Target, a DUF559 domain-containing protein from Methylosinus: MRSNDKLRRFRLETARRLRANATSAEQRLWQNLDRVPLLRTHFRRQAPIGPYVVDFACLSRKLLIEIDGPSHTEEGAQERDLARTRWLENEGYRILRFWNHEVFENIDGVLDTIYAALYGSLGVEPKAASADRKD

Starting design, a 94-residue minibinder: EEDEEEDEEESEEEEEKRLRRDLKKMVKRMKKAAKKLKKRIKTSSDPERLRRWLKRAERIIAKFGDPEITSEEVEKAESKIALFLYLLERLLRQ

Co-folded model of the target and the binder:
């Protein structure tokens, strides 16, 4: 019981530090993420999930989003990324990863991918969207 | 001081309040998009296509702006409304 409180406090403190150091790419996605309409749920930033803190999480939909910056090309990053992904997927989460440059240069594509993860494929979507494709 | 997200374990009452708030936001966004669509129609090379978008937007606004709409009705239509709004707003940003 006491050990669970200490772990939770450590995770909360870590999340606080990461939010203070959020990258400009994370800020850009956060500012645009509400373009994907949601009911009764939301994304949260720097969400503690198990031993990890993820950039964005929609917990009710078990969807996680990570924005990979230069640190993901550093030594040991591949091993940490694999362990992180394996653990999160074993917990039932789906993980979307985007590079910083994708967020800056192709925010529409990033949001399309997030939308598809939440609602299904975009290109063969409900009749409302297809009604405008009879060119 | 804890830095936890408040929405991790919401009660049914809190979930209903969130649904209503989100629905109001979605309807407001649809109204804004409809206004922009009306302007776009005036200068469009294909106004009839845009008028069909407008008619659908107006039907959604009327139905989902009705205070008597049930949570069940909203849930059944969520993905279709979300897709339409997402695509409409994207169209208007082009």
């Amino acid at each position: 019981m006491r050990s669970n409180d200490k772990l939770r406090r450590f995770r909360l403190e870590t999340a606080r530090r990461l939010r203070a150091n959020a990258t400009s790419a994370e800020q850009r996605l956060w500012q645009n993420l509400d373009r994907v309409p949601l009911l009764r749920t939301h994304f949260r930033r720097q969400a503690p999930i198990g031993p990890y803190v993820v950039d964005f999480a929609c917990l009710s939909r078990k969807l996680l989003i990570e924005i990979d910056g230069p640190s993901h090309t550093e030594e040991g990053a591949q091993e940490r990324d694999l362990a992180r992904t394996r653990w999160l997927e074993n917990e039932g989460y789906r993980i979307l990863r985007f590079w910083n440059h994708e967020v800056f240069e192709n925010i529409d594509g990033v949001l399309d991918t997030i939308y598809a993860a939440l609602y299904g494929s975009l290109g063969v979507e409900p009749k409302a969207a297809s009604a405008d494709r009879k060119d | 001081e804890e830095d936890e997200e408040e929405d991790e374990e919401e009660s049914e009452e809190e979930e209903e309040k969130r649904l209503r708030r989100d629905l109001k936001k979605m309807v407001k966004r649809m109204k804004k998009a409809a206004k922009k669509l009306k302007k776009r129609i005036k200068t469009s090379s294909d106004p009839e296509r845009l008028r069909r978008w407008l008619k659908r937007a107006e039907r959604i606004i009327a139905k989902f702006g009705d205070p008597e709409i049930t949570s069940e009705e909203v849930e059944k239509a969520e993905s279709k409304i979300a897709l339409f709004l997402y695509l409409l707003e994207r169209l208007l940003r082009q």

The site spans target residues Asp34 to Arg44, mostly loop, along with Leu59, Arg61, a helix running through Asp108 to Tyr119, and nearby Leu122. The binder meets it mainly with helices 1 and 3. Structures and outcomes are computed, not measured, with each effect resting on a structure prediction model's score for the interface. Every variant mutates the reference, the best design so far, which begins as the starting design.

What does W53Y+E78V do?

Prediction: It scores far below the reference, with no reliable pose. Binder Glu78, in helix 3, forms a salt bridge with target Arg61 and hydrogen bonds to Tyr119 and the Leu39 backbone. Valine's side chain can do none of this, a likelier cause than replacing helix 2's Trp53, which only grazes target Asp132.

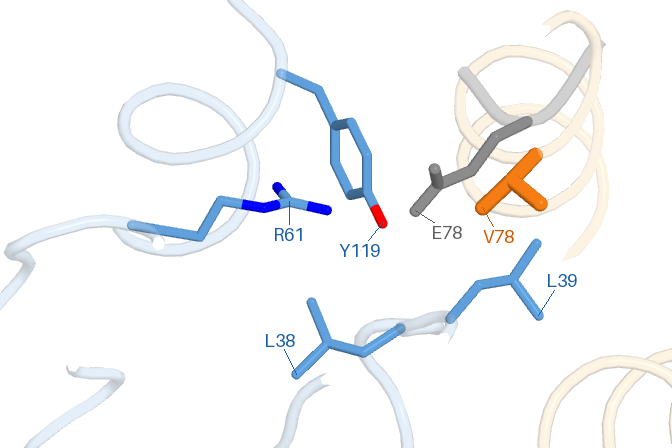
E78V beside target Leu39, Arg61 and Tyr119, with the old side chain gray, the new one orange and target residues blue. Each close-up shows one of several predicted models, with close polar atoms joined by dashes; the discussion ignores those that don't recur across predictions.

How does R52Y+K80D fare?

Prediction: The pair is computed to be very unfavorable, and the placement becomes uncertain. Binder Arg52 in helix 2 pairs with target Asp132, while Lys80 in helix 3 has no stable contact. Losing that salt bridge or making the binder more negative could be responsible.

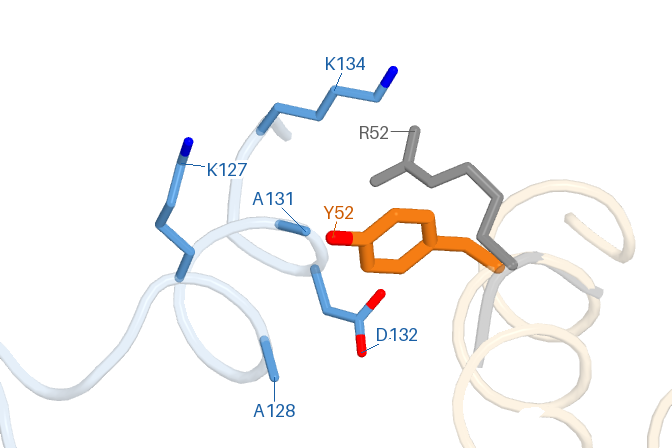
R52Y near target Lys127, Asp132 and Lys134.

What happens with E8R+L23Y?

Prediction: It is predicted to be tolerated. Reversing the charge at binder loop position 8 removes a salt bridge to target Arg44, and helix 1's Tyr23 brushes target Leu39 as leucine does. The pose moves, but that bridge appears dispensable.

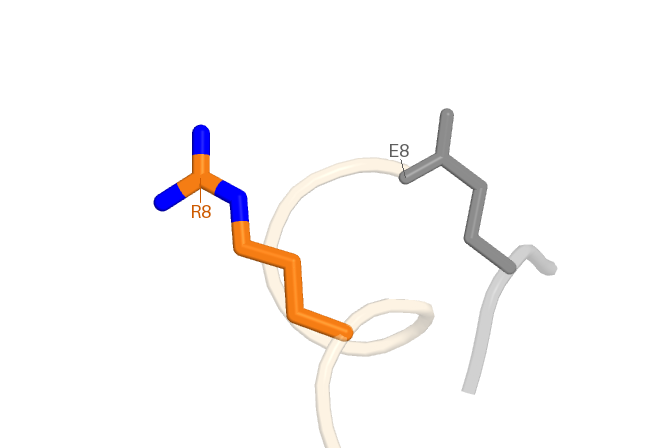
E8R, with no target residue close enough to draw.

What is the effect of E4Y+E75D?

Prediction: This variant scores far above the reference and replaces it. In a shifted pose, binder Tyr4 rests against target Arg44, where the loop's glutamate had no lasting contact. Aromatic rings pair well with arginine's flat, charged end. In helix 3, the shorter Asp75 keeps the salt bridge to target Arg40 without packing against it. Either mutation could account for the gain.

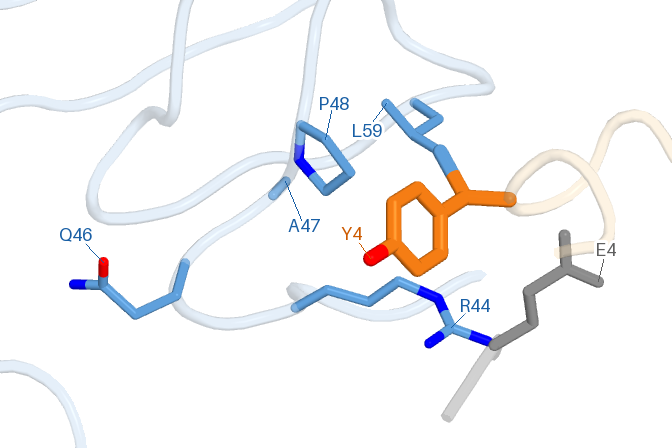
E4Y near target Arg44, Pro48 and Leu59.

Where does D75R+R93K stand?

Prediction: By the model, it is far less likely to bind, and no dependable pose emerges. Binder Arg75 puts a positive charge where aspartate paired with target Arg40, probably causing repulsion. Lys93, at the end of helix 3, retains the positive charge already close to target Arg35.

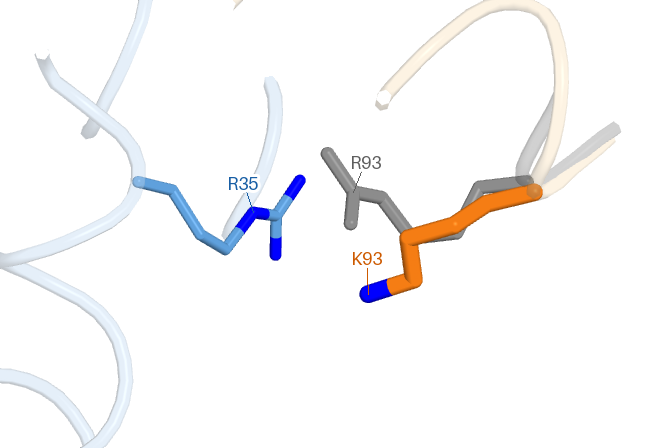
R93K beside target Arg35.

What comes of Y4V+D75E?

Prediction: The combination is predicted to be highly damaging. Binder Val4 loses the ring's contact with target Arg44, while Glu75 keeps the Arg40 salt bridge and packs there again. Both earlier mutations are removed together, so their contributions stay entangled.

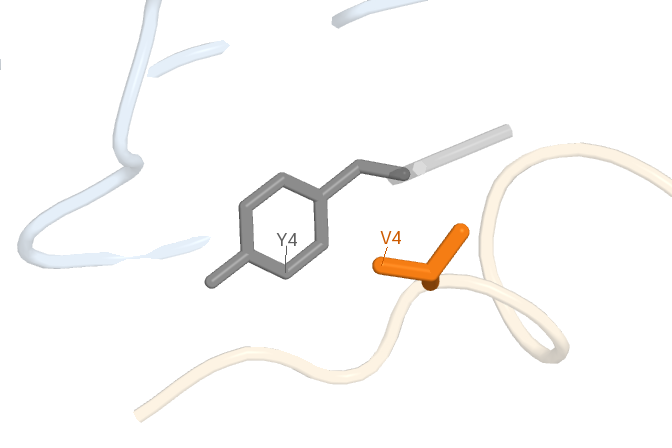
Y4V, with no target residue in drawing range.

How does E5K+L23V compare?

Prediction: It scores about level with the reference. Binder Lys5 skims target Arg44, and Val23 remains at the fringe of target Leu39. The pose shifts and binder Met26 leaves target Pro37, apparently at little cost.

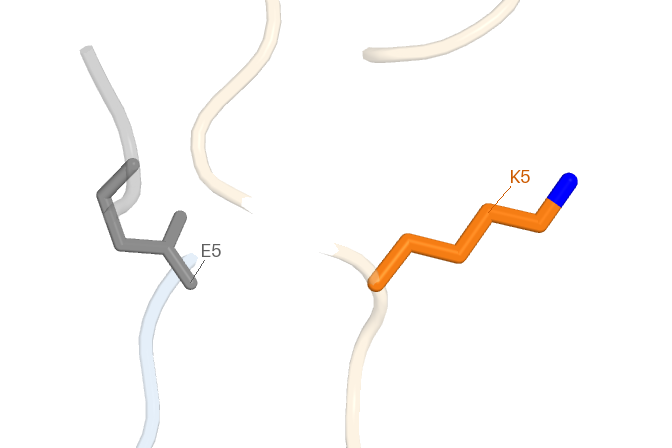
E5K, with no target residue near enough to show.

What follows from Y4I+L85N?

Prediction: The variant is computed to be strongly unfavorable. Binder Ile4 loses target Arg44, and polar Asn85 in helix 3 gives up leucine's hydrophobic contact with target Pro37. Helix 1 loosens from target Leu39 as helix 2 reaches Glu125 and Ala128 near the target's C-terminus, seemingly a poor exchange.

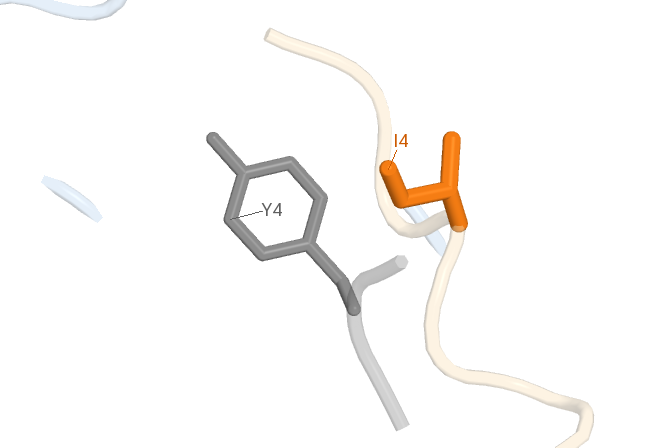
Y4I, shown without target residues because none is close.

What does the model make of E15Q+E78K?

Prediction: It scores far below the reference and cannot be placed with confidence. Binder Glu15 in helix 1 hardly reaches target Arg40. Suspicion therefore falls on Lys78, which replaces the acidic partner of target Arg61 with a like charge.

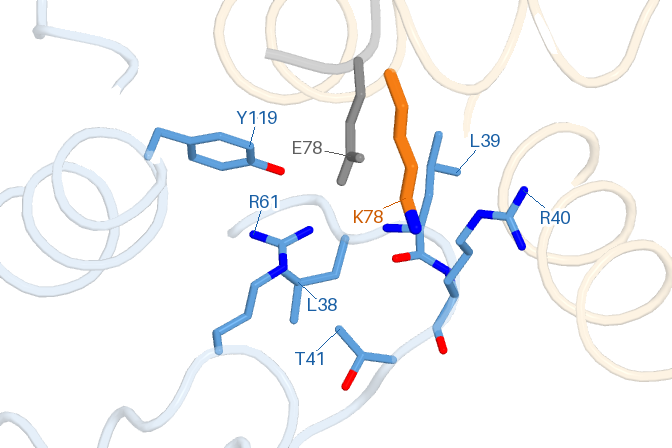
E78K near target Leu39, Arg61 and Tyr119.

What is the result of Y4Q+E5Y?

Prediction: The modelled outcome is essentially unchanged. Binder Gln4 gives up the packing on target Arg44, and neither it nor Tyr5 holds a steady contact. Tyrosine at position 4 is thus not essential in this setting, though the contacts do not explain why.

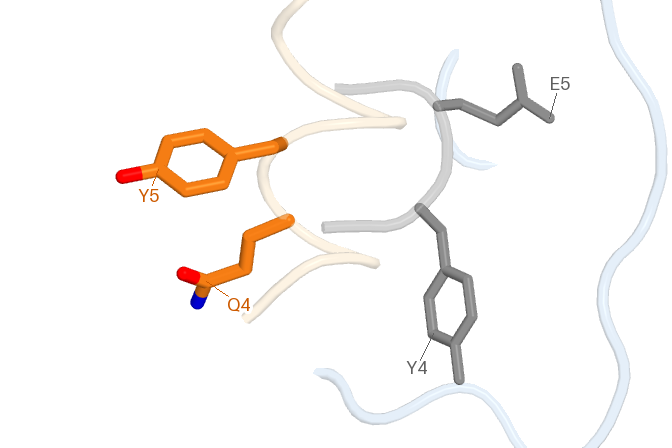
Y4Q and E5Y, with no target residue close enough to include.

How does L23F+E78I turn out?

Prediction: It is much less likely to bind, by the model. Binder Ile78 still packs against target Leu39 but loses the Arg61 salt bridge and the hydrogen bonds, suggesting that hydrophobic contact cannot replace the carboxylate. Phe23 makes no stable contact, and helix 1 slips from target Leu39 and Pro37.

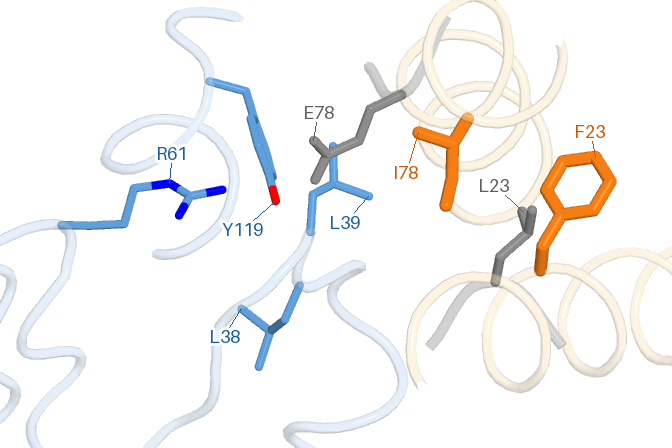
E78I and L23F, with target Leu39, Arg61 and Tyr119.

What does E15Q+R29Q change?

Prediction: The pair scores below the reference. Binder Arg29 in helix 1 hydrogen bonds to the backbone of target Asp34, which the shorter Gln29 only just reaches. Gln15 stays marginal to target Arg40, so the lost bond is the likelier cause. The pose also shifts, separating binder Tyr86 from target Arg35.

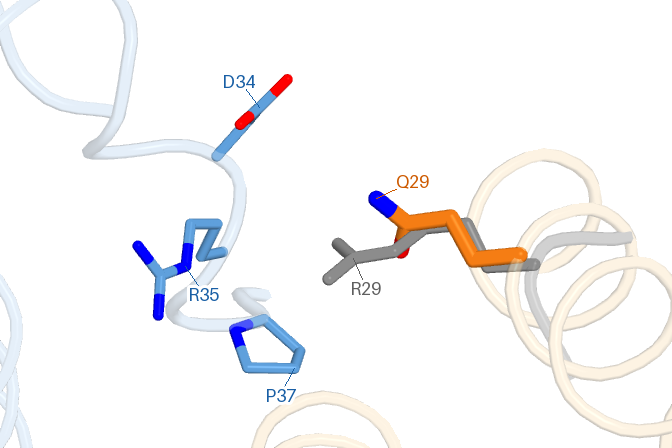
R29Q near target Asp34, Arg35 and Pro37.

How is Y4E+A82S judged?

Prediction: It is predicted to be severely damaging. Binder Glu4 loses target Arg44. In helix 3, Ser82 keeps alanine's contact with target Pro37 but drops the one with Tyr119, perhaps because a more polar residue suits this spot less well. Helix 1 also loses packing as helix 2 meets the target's tail.

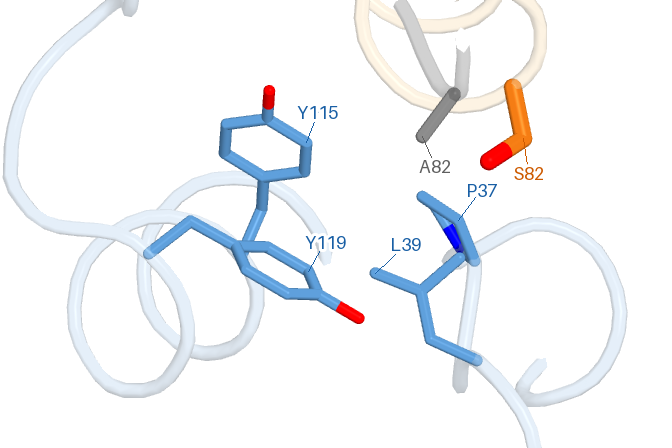
A82S among target Pro37, Leu39, Tyr115 and Tyr119.

What about Y4K+L23T?

Prediction: This variant falls far below the reference in score. Binder Lys4 makes no lasting contact and might be repelled by target Arg44. Thr23 still grazes target Leu39, though a polar residue could disturb the binder's own packing. Contacts with the target's tail appear again.

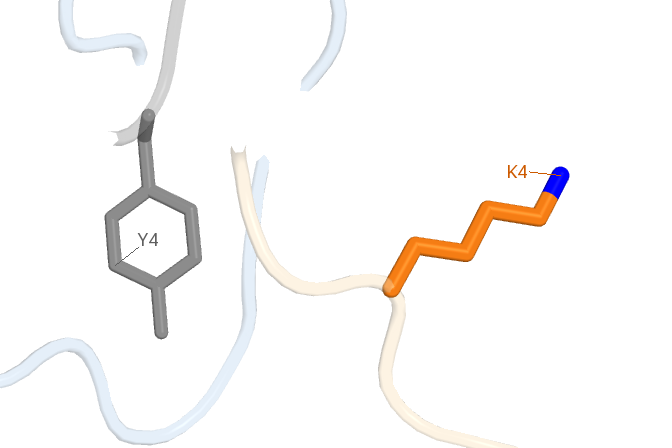
Y4K, with no target residue within drawing distance.

What is computed for L85A+R90M?

Prediction: The result is very unfavorable, with no trustworthy pose. Binder Ala85 shortens the side chain resting on target Pro37, and neutral Met90 cannot form arginine's salt bridge to target Asp112. Either loss could undermine helix 3's hold.

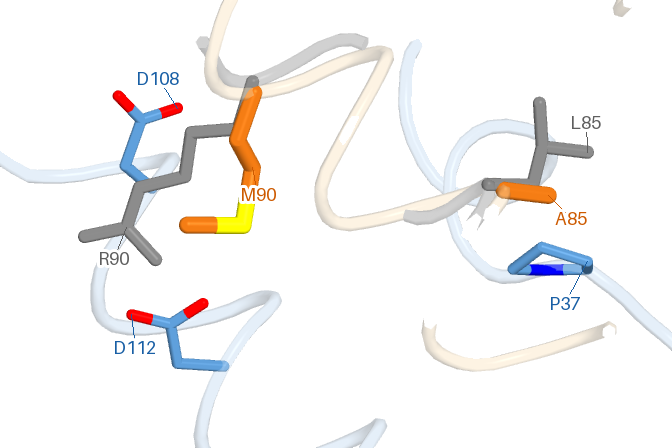
L85A and R90M near target Pro37, Asp108 and Asp112.

How does R29I+Y86L perform?

Prediction: The model finds it far less likely to bind and settles on no clear pose. Binder Tyr86 in helix 3 lies among target Arg35, Val36, Pro37, Leu111 and Tyr115 and hydrogen bonds to Asp112. Leucine lacks both its broad ring and its hydroxyl. Isoleucine also cannot supply binder Arg29's bond to target Asp34, so the cost may be shared.

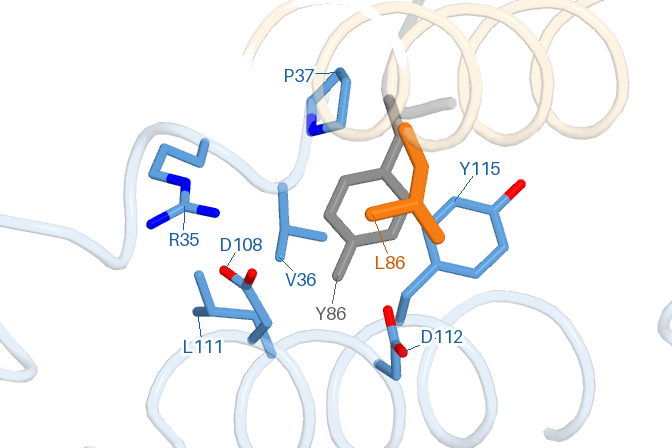
Y86L among target Arg35, Pro37, Leu111, Asp112 and Tyr115.

What effect does S79R+A82T have?

Prediction: It is predicted to be advantageous and becomes the reference. In helix 3, binder Arg79 keeps serine's contacts with target Tyr115 and Tyr119 and adds a hydrogen bond to the Tyr119 backbone. Thr82 preserves packing on target Pro37 and Tyr119 while gaining a hydrogen bond to Tyr115. Unlike serine, threonine offers a methyl group beside its hydroxyl, which may suit this partly hydrophobic spot. The new bonds plausibly outweigh the loss of binder Met26's packing on target Pro37 and Glu78's bond to the Leu39 backbone.

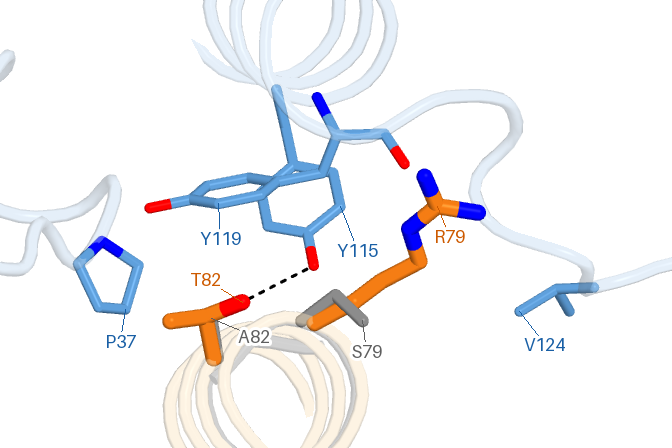
S79R and A82T beside target Pro37, Tyr115 and Tyr119.

Where does D75E+L87I land?

Prediction: It scores far below the reference. Binder Glu75 retains the salt bridge to target Arg40, and position 87 in helix 3 has no steady contact before or after. Yet the pose shifts, and helix 1 loses packing on target Leu39 and Arg40. The longer acid may displace it, although Ile87 could also contribute.

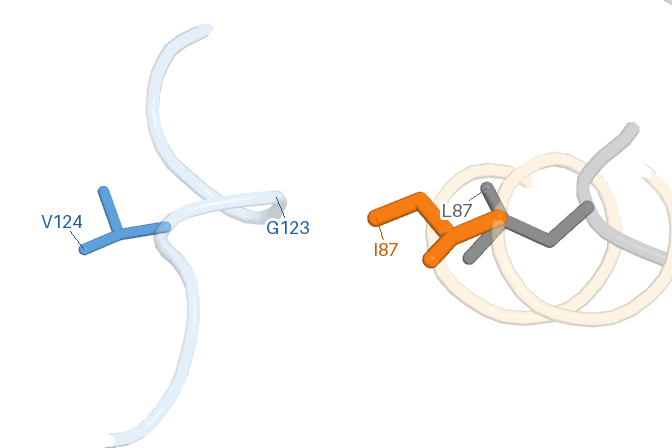
L87I near target Gly123 and Val124.

The best design overall carries E4Y+E75D+S79R+A82T, scores far above the start and has a confidently predicted interface: EEDYEEDEEESEEEEEKRLRRDLKKMVKRMKKAAKKLKKRIKTSSDPERLRRWLKRAERIIAKFGDPEITSEEVDKAERKITLFLYLLERLLRQ

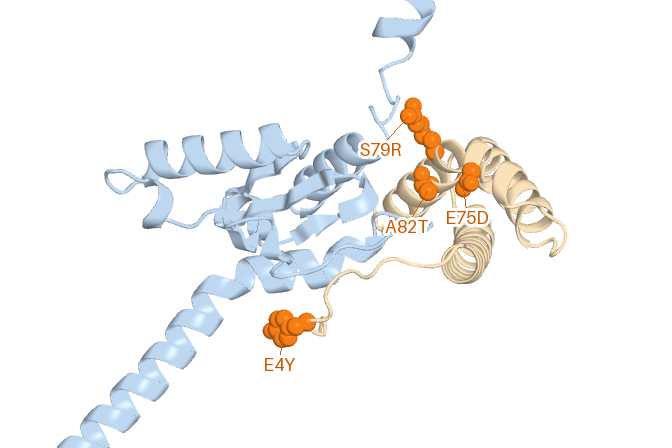
The final complex, with the target pale blue, the binder pale orange and side chains that differ from the start as orange spheres.

What does this target want from a binder?

The predictions favor an interface carried by helix 3, though paired mutations make each residue's share an inference. Binder Glu78 supplies an acid for target Arg61, Asp75 a short acid for Arg40, and Arg90 a base for Asp112. Binder Tyr86 offers a ring and hydroxyl to the pocket around target Pro37, Leu111 and Asp112, with hydrophobic Leu85 alongside. Binder Arg79 and Thr82 combine packing with hydrogen bonds at target Tyr115 and Tyr119.

In helix 1, the model favors keeping Arg18, Leu19 and Asp22 against target Leu39 and Arg40, and a long hydrogen-bond donor at position 29 for the Asp34 backbone. Binder positions 5 and 8 appear permissive. Tyr4 is a reasonable but uncertain choice, since it has no steady contact in the final complex, where binder Glu5 and Asp7 engage target Arg44.

The predictions argue against positive charge at binder positions 75 and 78, hydrophobic replacements for Glu78, smaller side chains at 85 and 86, and poses that trade helix 1's packing for contacts with the target's tail.